# Minibinder design against a Bacillota peptidase M15B domain

The target is a peptidase M15B domain-containing protein from Bacillota.

Target sequence: MDYSILVNKDNPLPRAYIPNTLENVHSEYKENILLDNKALEAFQELKREALRYGYHIDIVSGYRDYDYQEKIYNKLLEEKGFTYAITRIASPGKSEHQTGLALDFCIYKDGKCYIEHDVEDKIETKWIHQNSHRYGFIIRYPEGKEDITKYSYEPWHLRYVGNIASSIYNNNLTLEEYKDKESIK

Starting binder: QPKRPITSVHDVERELADDPAGRLAYMMKVLAAVMENRRIAGQFDPDDPSNRGLRAAYADALRRYQEAQQ

The two are predicted to dock like this:
Amino acid sequence: MDYSILVNKDNPLPRAYIPNTLENVHSEYKENILLDNKALEAFQELKREALRYGYHIDIVSGYRDYDYQEKIYNKLLEEKGFTYAITRIASPGKSEHQTGLALDFCIYKDGKCYIEHDVEDKIETKWIHQNSHRYGFIIRYPEGKEDITKYSYEPWHLRYVGNIASSIYNNNLTLEEYKDKESIK
Amino acid sequence: QPKRPITSVHDVERELADDPAGRLAYMMKVLAAVMENRRIAGQFDPDDPSNRGLRAAYADALRRYQEAQQ
Repeated sequence: MDYSILVNKDNPLPRAYIPNTLENVHSEYKENILLDNKALEAFQELKREALRYGYHIDIVSGYRDYDYQEKIYNKLLEEKGFTYAITRIASPGKSEHQTGLALDFCIYKDGKCYIEHDVEDKIETKWIHQNSHRYGFIIRYPEGKEDITKYSYEPWHLRYVGNIASSIYNNNLTLEEYKDKESIK
Repeated sequence: QPKRPITSVHDVERELADDPAGRLAYMMKVLAAVMENRRIAGQFDPDDPSNRGLRAAYADALRRYQEAQQ
């Protein structure tokens, strides 16, 4: 597995691409989730550390194959139109979820699981954004980088990149920017 | 009992979960593909905990799929 793989609007995956590193996720909140084995191990470490602060986090979305992403894309396009969808959901083949390296987290608080934009202002999310790089994750679609990533801010979306995560974090980069610097050297 | 409007990926995923048999069939398809890809690559040792986990997840999905057909 290439943990630094760039998947975006300009770098699609083939329809038939399925990583062989997928493992079943035992989430307390959501069933039927698969994730890359290293990303899963790393998230479990992040989750254990978060719990030491009283923060309860889990996975609500992981691997999606091409056809599943296509169903989601078409439904959102139908319900909300192209202008809304183009920055909020990847078309099939252009989603990092097809690599098994991307996950969406939730926060358990007050008997409720907060997801998507409902996590944005939570103290747990701030902690995750400041600390997840030590576990090999980046905030793939950060606020203020929309012109580079071509997607709106997604505070819930963690991308596993392994040992390059802290370099990306410390230099305030996107994966696109990191890969551009790497190719120049 | 107001229905939550479809505004996000999670809203769509929640609607798709109203077909539990379809979701289980999807899981079986993906798990079977992963196990076959490992077998072709010579990486499907039956004593490997990861491979045992995939087989167990597939068996569980199949059992639940069969129950959903009743």

All structures and binding outcomes here are computed, and none has been checked by experiment.

## 1. L16P

Substituting L16P in the binder's first helix reduced predicted binding relative to the starting design. Leucine had rested against target Y68, which proline only grazed. Binder E13 also lost its hydrogen bond to that tyrosine, and binder R23 came near the like-charged target K30. Proline lacks a backbone NH and fits poorly in helices, so it may have disturbed its neighbours as well.

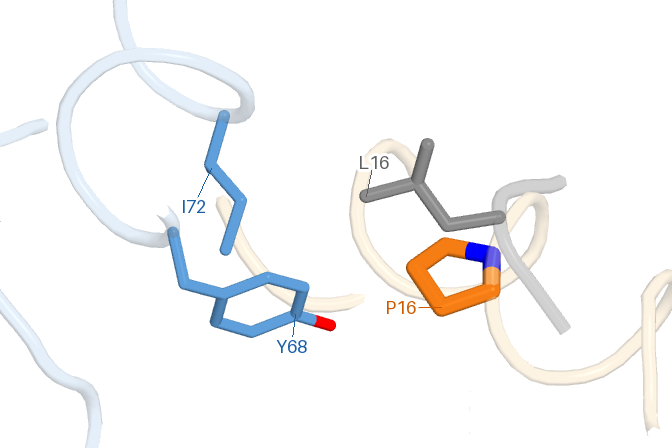
L16P beside target Y68 and I72, with the old side chain gray, the new one orange and target residues blue. The close-ups each come from a single predicted structure, whose polar contacts are dashed; a bond that most other predictions lack is treated as absent in the text.

## 2. V12T, E15Q, L16P

With V12T, E15Q and L16P together, predicted binding fell sharply. Threonine gave up valine's packing against target I72 and K75, and glutamine exchanged the salt bridge to K75 for a hydrogen bond to target K30. Proline still reached target Y68, but the pose shifted: the binder's N-terminal loop left target E79, Y84 and E116 for Y29 and Y108. The combination seems to have loosened the first helix from its site.

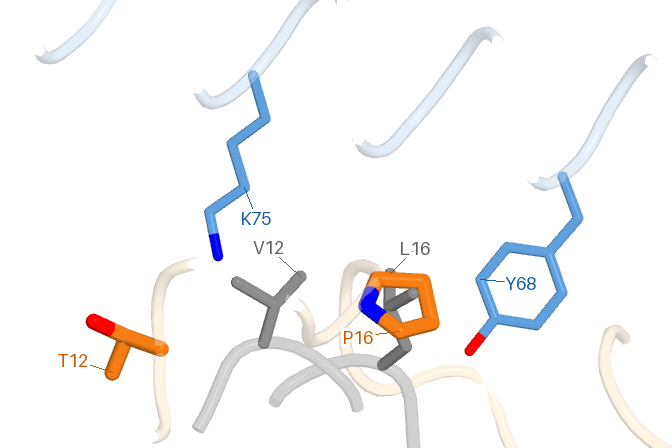
V12T and L16P near target Y68 and K75, with the old binder laid onto the new pose.

## 3. E13K, L16V, L24V

The variant carrying E13K, L16V and L24V left predicted binding essentially unchanged. Lysine 13 replaced an attraction to target R64 with a repulsion, but formed salt bridges to target D104 and E116. Valine 16 lay against target Y68, K71 and I72, while position 24 lost a marginal contact. Binder T7 and S8 lost their hydrogen bonds to the target, so gains and losses may have cancelled.

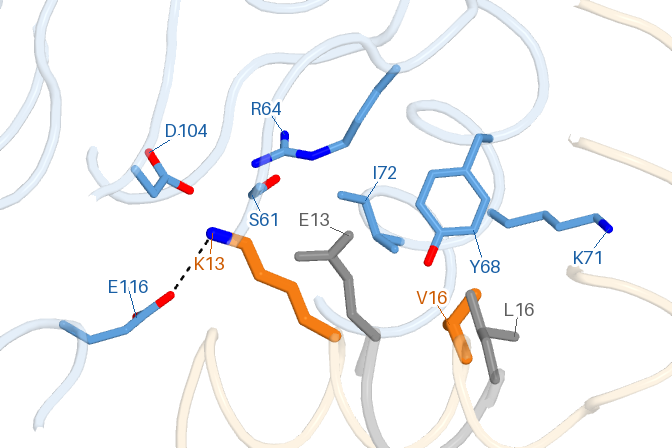
E13K and L16V among target S61, R64, Y68, K71, I72, D104 and E116.

## 4. S8Q, L16I, R64I

By the model, S8Q, L16I and R64I made the binder less likely to bind. Glutamine 8 touched target E116 without serine's hydrogen bond, and isoleucine 64, in the third helix, abandoned the salt bridge to target E31. Isoleucine 16 kept target Y68 and added K71. The lost polar contacts are plausible causes, though their effects cannot be separated here.

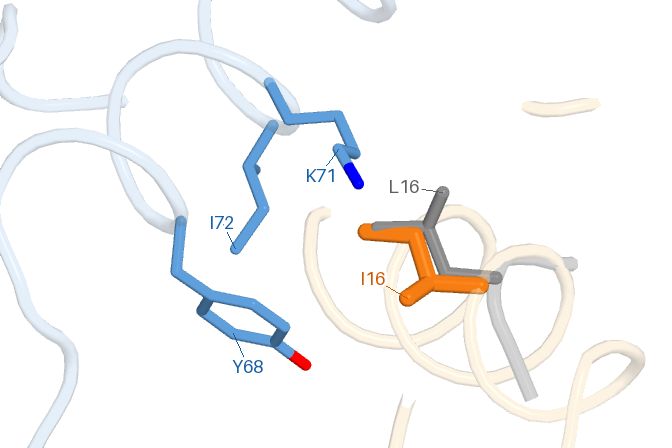
L16I with target Y68, K71 and I72.

## 5. L16E, R38Y, R64H

Combining L16E, R38Y and R64H greatly reduced predicted binding. The model could not place this variant reliably, so its contacts cannot be read. The substitutions removed the leucine beside target Y68, the arginine bonded to the backbone of target N20 and L22, and the arginine paired with target E31, altering all three binder helices at once.

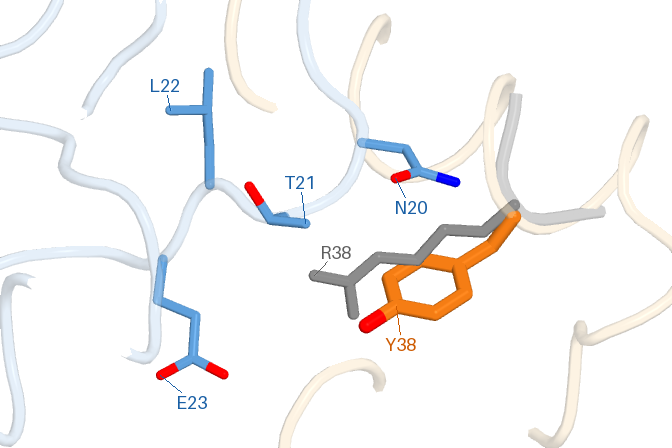
R38Y near target N20, T21, L22 and E23, with the variant laid onto the earlier design's pose.

## 6. M27F

M27F, in the second helix, improved predicted binding, and this variant became the running best. Phenylalanine lay against target N32 and L34, just as methionine had, so a change of partners does not explain the gain. A broad, rigid ring may cover this patch more fully than a flexible methionine, with less freedom to lose on docking.

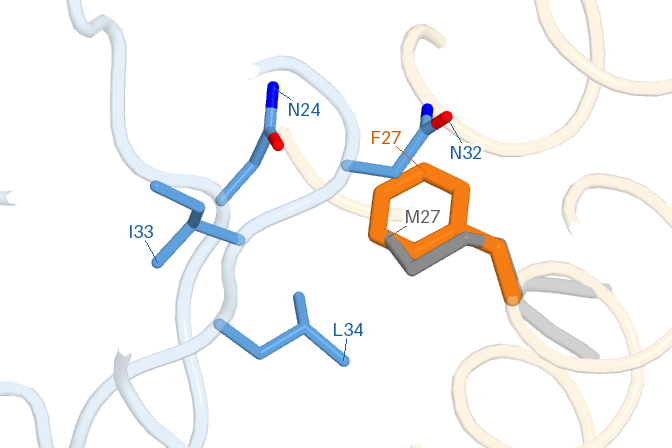
M27F beside target N24, N32, I33 and L34.

## 7. V9Y, V12W, F27K

Against the new running best, V9Y, V12W and F27K produced a large drop in predicted binding. Tyrosine 9 kept target I72 but left I89, reaching toward S61 and hydrogen bonding to target R64. Tryptophan 12 moved off target I72 to lie along K75, L76 and E79. Lysine 27 bonded to target N24 but lost L34, and binder T7 released target Y84. The bulky rings may have fitted poorly where valines had sat, while lysine sacrificed a hydrophobic contact.

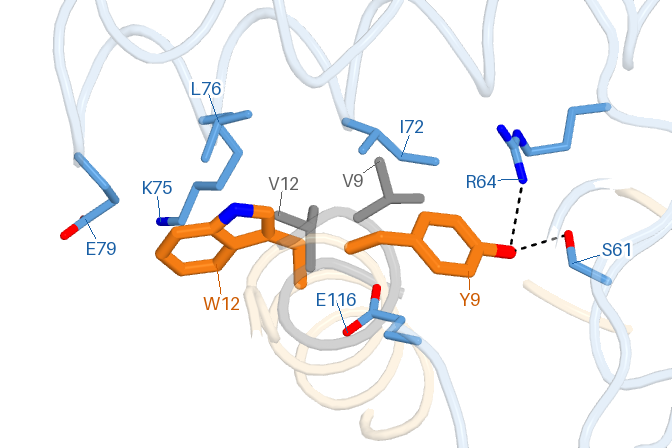
V9Y and V12W with target S61, R64, I72, K75, L76, E79 and E116.

## 8. L31M

Predicted binding was about the same with L31M, and the substitution was not kept. Methionine took over leucine's contact with target L34. Both side chains are nonpolar and similar in size, which probably explains why this second-helix position accepted either.

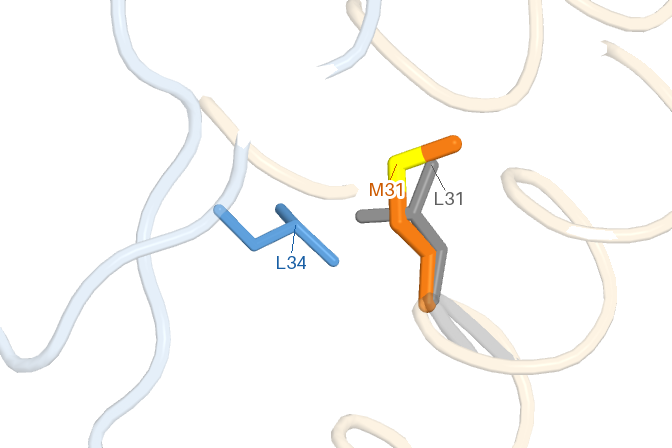
L31M next to target L34.

## 9. L24A, L31S, A41Y

The model rated the variant with L24A, L31S and A41Y much less likely to bind. Serine 31 scarcely reached target L34, alanine 24 lost a faint contact with target N32, and position 41 stayed clear of the target. Binder V9 and E13 also came away from target I72. Uncovering L34 is a plausible cost, although the other substitutions could have affected the binder's own fold.

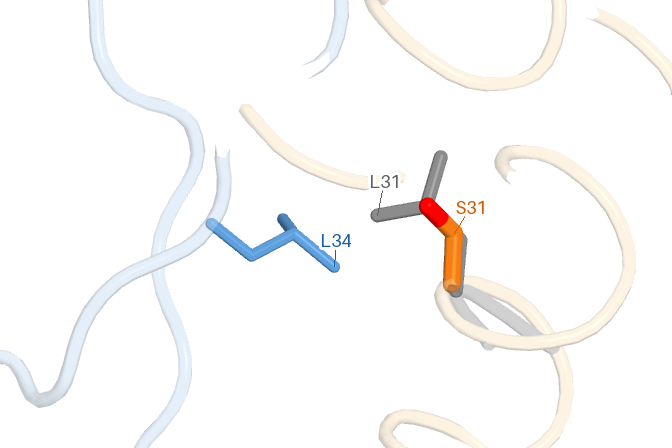
L31S next to target L34.

## 10. R23D, I40R, Q66R

Introducing R23D, I40R and Q66R improved predicted binding, and all three were carried forward in the running best. Aspartate 23 kept a hydrogen bond to target N32 but gave up the salt bridge that arginine had been making to target E31. Neither new arginine had a lasting contact with the target.

Elsewhere, binder R64 gained a bond to target N32, binder V12 reached target L76, and binder D11 no longer sat near the like-charged target E116, although binder E13 lost its bond to target Y68. These rearrangements may have helped, but no single substitution can be credited.

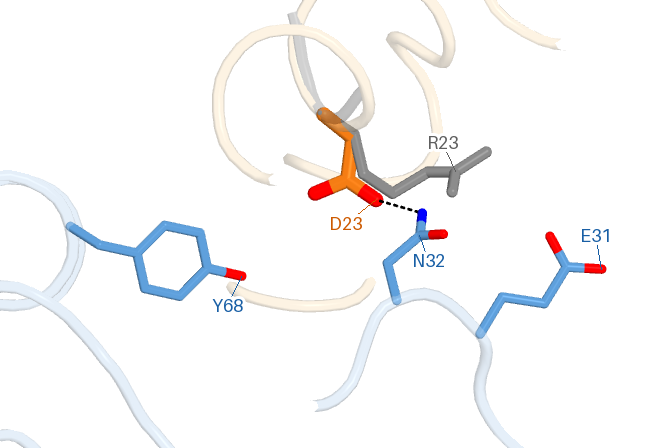
R23D with target E31, N32 and Y68.

## 11. R38Y

R38Y alone was enough to reduce predicted binding severely. From the second helix, arginine had hydrogen bonded to the backbone of target N20 and L22. Tyrosine kept only the N20 bond, and binder V34 lost contact with that residue. Arginine's long reach and multiple donors probably suit exposed backbone carbonyls in a way that a phenol cannot copy. This substitution may also explain much of the drop in variant 5.

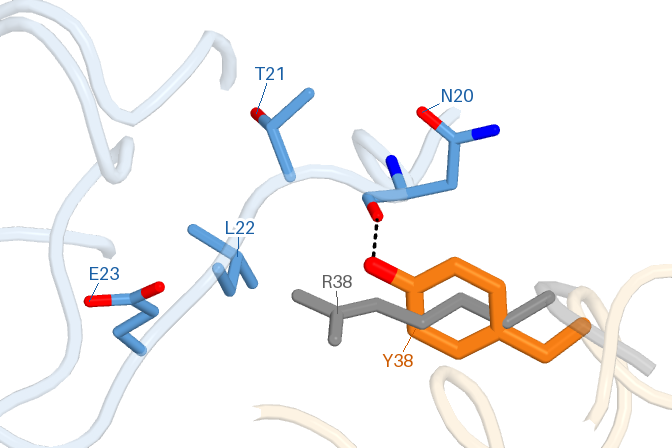
R38Y beside target N20, T21, L22 and E23.

## 12. R64Y

With R64Y, the binder became less likely to bind by the model. Arginine had formed a salt bridge to target E31 and a hydrogen bond to target N32, whereas tyrosine held on to neither. Binder D23 lost its bond to N32 too, suggesting that the arginine supported a small polar network around this target loop.

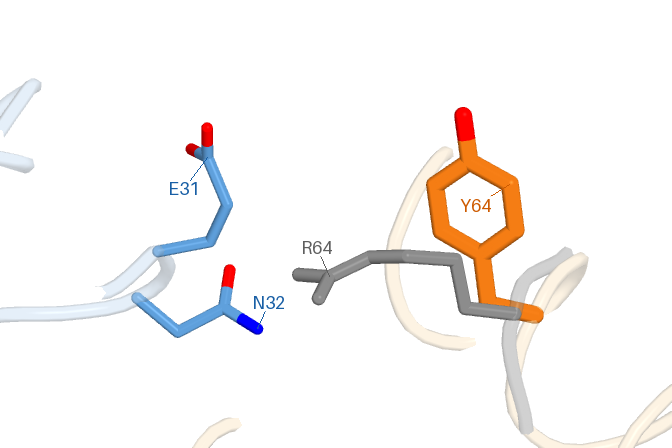
R64Y near target E31 and N32.

## 13. E13Q, F27T, L31S

A steep reduction in predicted binding followed E13Q, F27T and L31S. Glutamine 13 preserved glutamate's bond to target S61 and its packing with target Y68 and I72. It shed a repulsion from target D104, but also the salt bridge to target R64. Threonine 27 and serine 31 both lost target L34. Since variant 3 had tolerated a charge reversal at position 13, albeit with new partners, stripping the cover from L34 is the likelier cause.

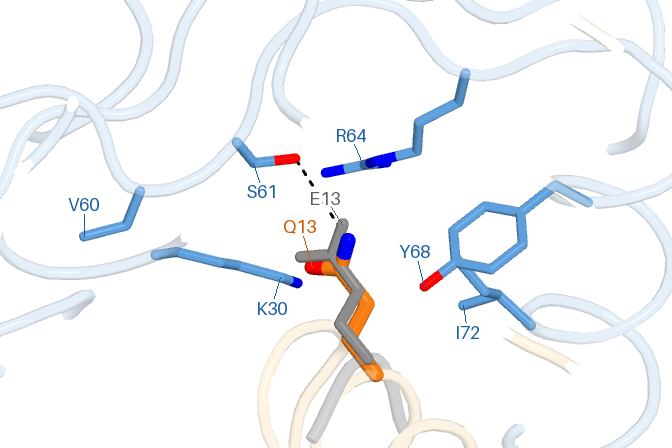
E13Q among target K30, V60, S61, R64, Y68 and I72.

## 14. E15W, Y26W, F27E

Predicted binding was far weaker for the variant with E15W, Y26W and F27E. Tryptophan 15 leaned on target K75 in place of a salt bridge. Tryptophan 26 retained target D65 and Y68 and added Y63. Glutamate 27 bonded to target N24 but lost L34, as lysine had in variant 7. The added contacts apparently could not offset the lost charge pair and hydrophobic packing, though no substitution was isolated.

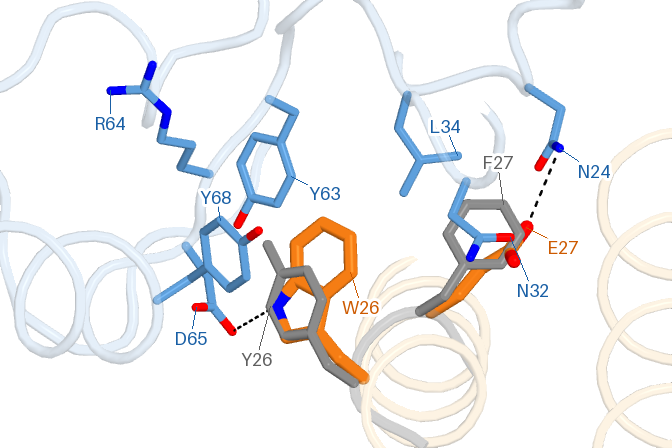
Y26W and F27E with target N24, N32, L34, Y63, R64, D65 and Y68.

## 15. I6L

I6L made no appreciable difference to predicted binding, so isoleucine stayed. In the binder's N-terminal loop, either isomer lay against target K75 and E79. The contact probably uses the aliphatic parts of those side chains and depends little on where the binder residue branches.

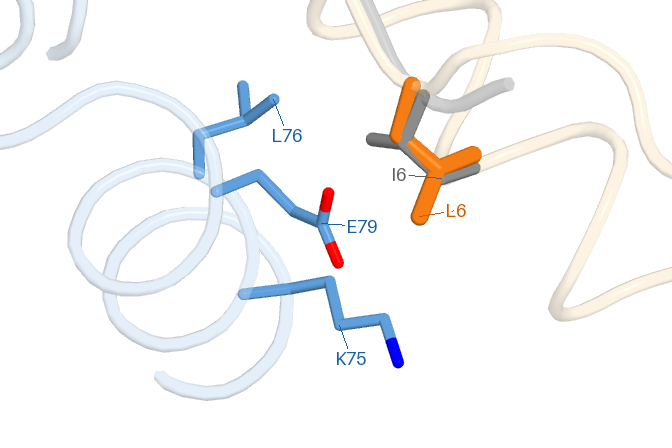
I6L beside target K75, L76 and E79.

## 16. F27Y

After F27Y, the binder was about as likely to bind by the model, and phenylalanine was retained. Tyrosine contacted the same target residues, N32 and L34, and its hydroxyl found no new partner. The aromatic ring that the two side chains share therefore seems to be the useful feature.

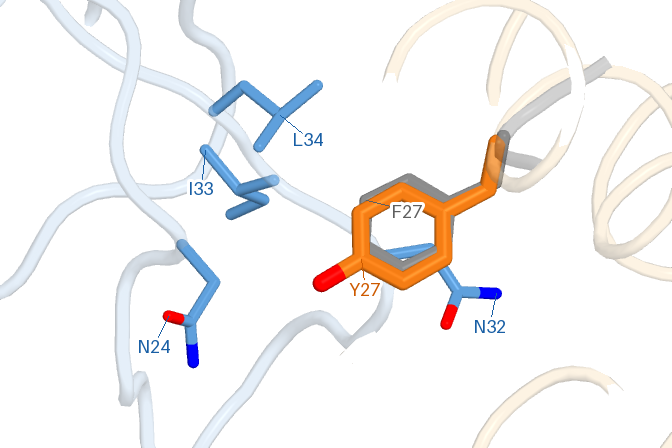
F27Y beside target N24, N32, I33 and L34.

## 17. L31Q

The single substitution L31Q reduced predicted binding. Glutamine still touched target L34 and even added a hydrogen bond to target N24. Given that methionine had been tolerated, the likely problem was polarity: an amide against a leucine gives up favorable interactions with water, and the new bond may not have repaid that cost.

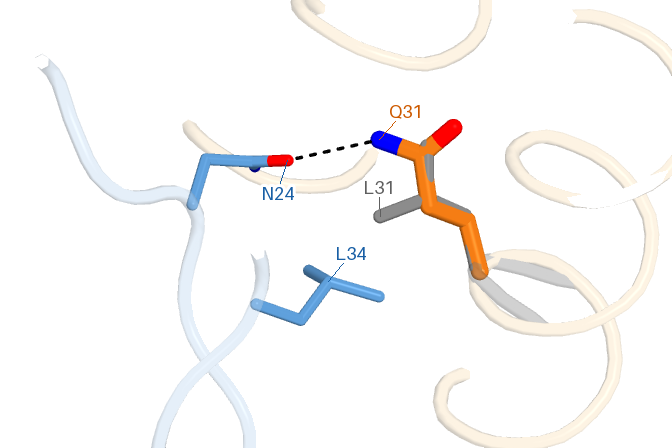
L31Q with target N24 and L34.

## 18. R38E, A57K, R64L

Together, R38E, A57K and R64L reduced predicted binding by a wide margin. Glutamate 38, unable to donate hydrogen bonds when charged, lost the backbone of target N20 and L22 and merely brushed N20. Leucine 64 lost target E31 and N32, while lysine 57 stayed against target N24 as alanine had. Binder H10 gained bonds to target D104 and E116, evidently too little to compensate. The result agrees with the separate arginine replacements in variants 11 and 12.

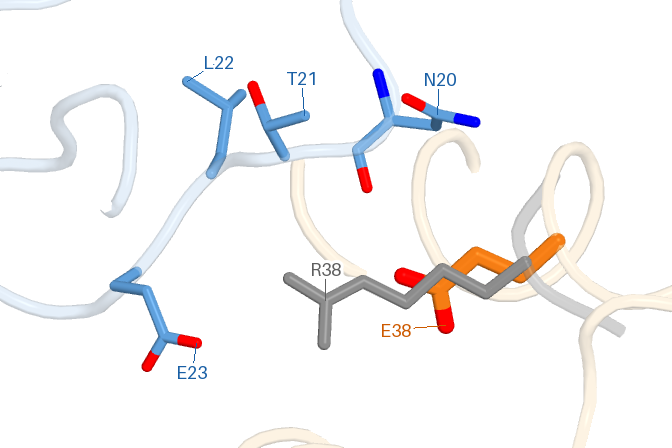
R38E beside target N20, T21, L22 and E23.

## What this target wants from a binder

The overall best was variant 10, carrying R23D, M27F, I40R and Q66R. Its predicted binding was greatly improved over the start, and its interface was modelled with confidence.

Final binder: QPKRPITSVHDVERELADDPAGDLAYFMKVLAAVMENRRRAGQFDPDDPSNRGLRAAYADALRRYREAQQ

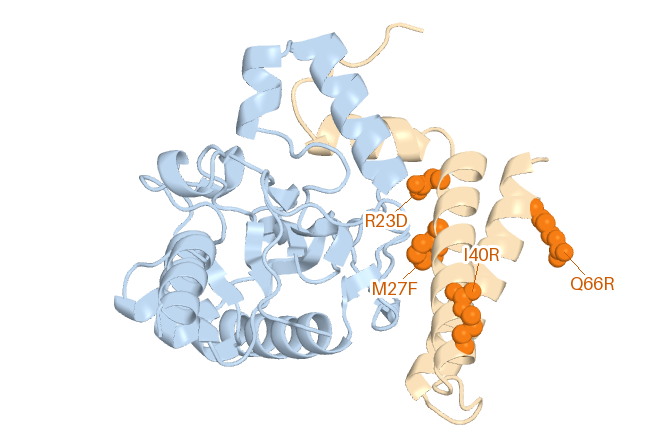
The final complex, with the target pale blue, the binder pale orange and side chains that differ from the start shown as orange spheres.

The predictions favor hydrophobic cover for target L34: an aromatic ring at binder position 27 and leucine or methionine at 31. Every variant with a small polar, amide or charged residue at either position fared worse, even when it gained a bond to target N24.

They also favor arginine at binder position 38, for the backbone of target N20 and L22, and at 64, for target E31 and N32. Position 38 was the more sensitive to tyrosine. D23, R40 and R66 are supported only as a set.

Along the binder's first helix, the best model placed the aliphatic V9, V12 and L16 against the target helix bearing Y68, I72 and L76. Binder E13 and E15 paired with target R64 and K75, though lysine at 13 was tolerated in one combination. Nearby, the N-terminal loop accepted isoleucine or leucine at 6, and binder Y26 on the second helix met target D65 and Y68. The predictions argue against proline at 16 and, less directly, against large aromatics at 9 and 12. Throughout, matching each side chain's chemistry to its patch of the target appeared to matter more than adding contacts.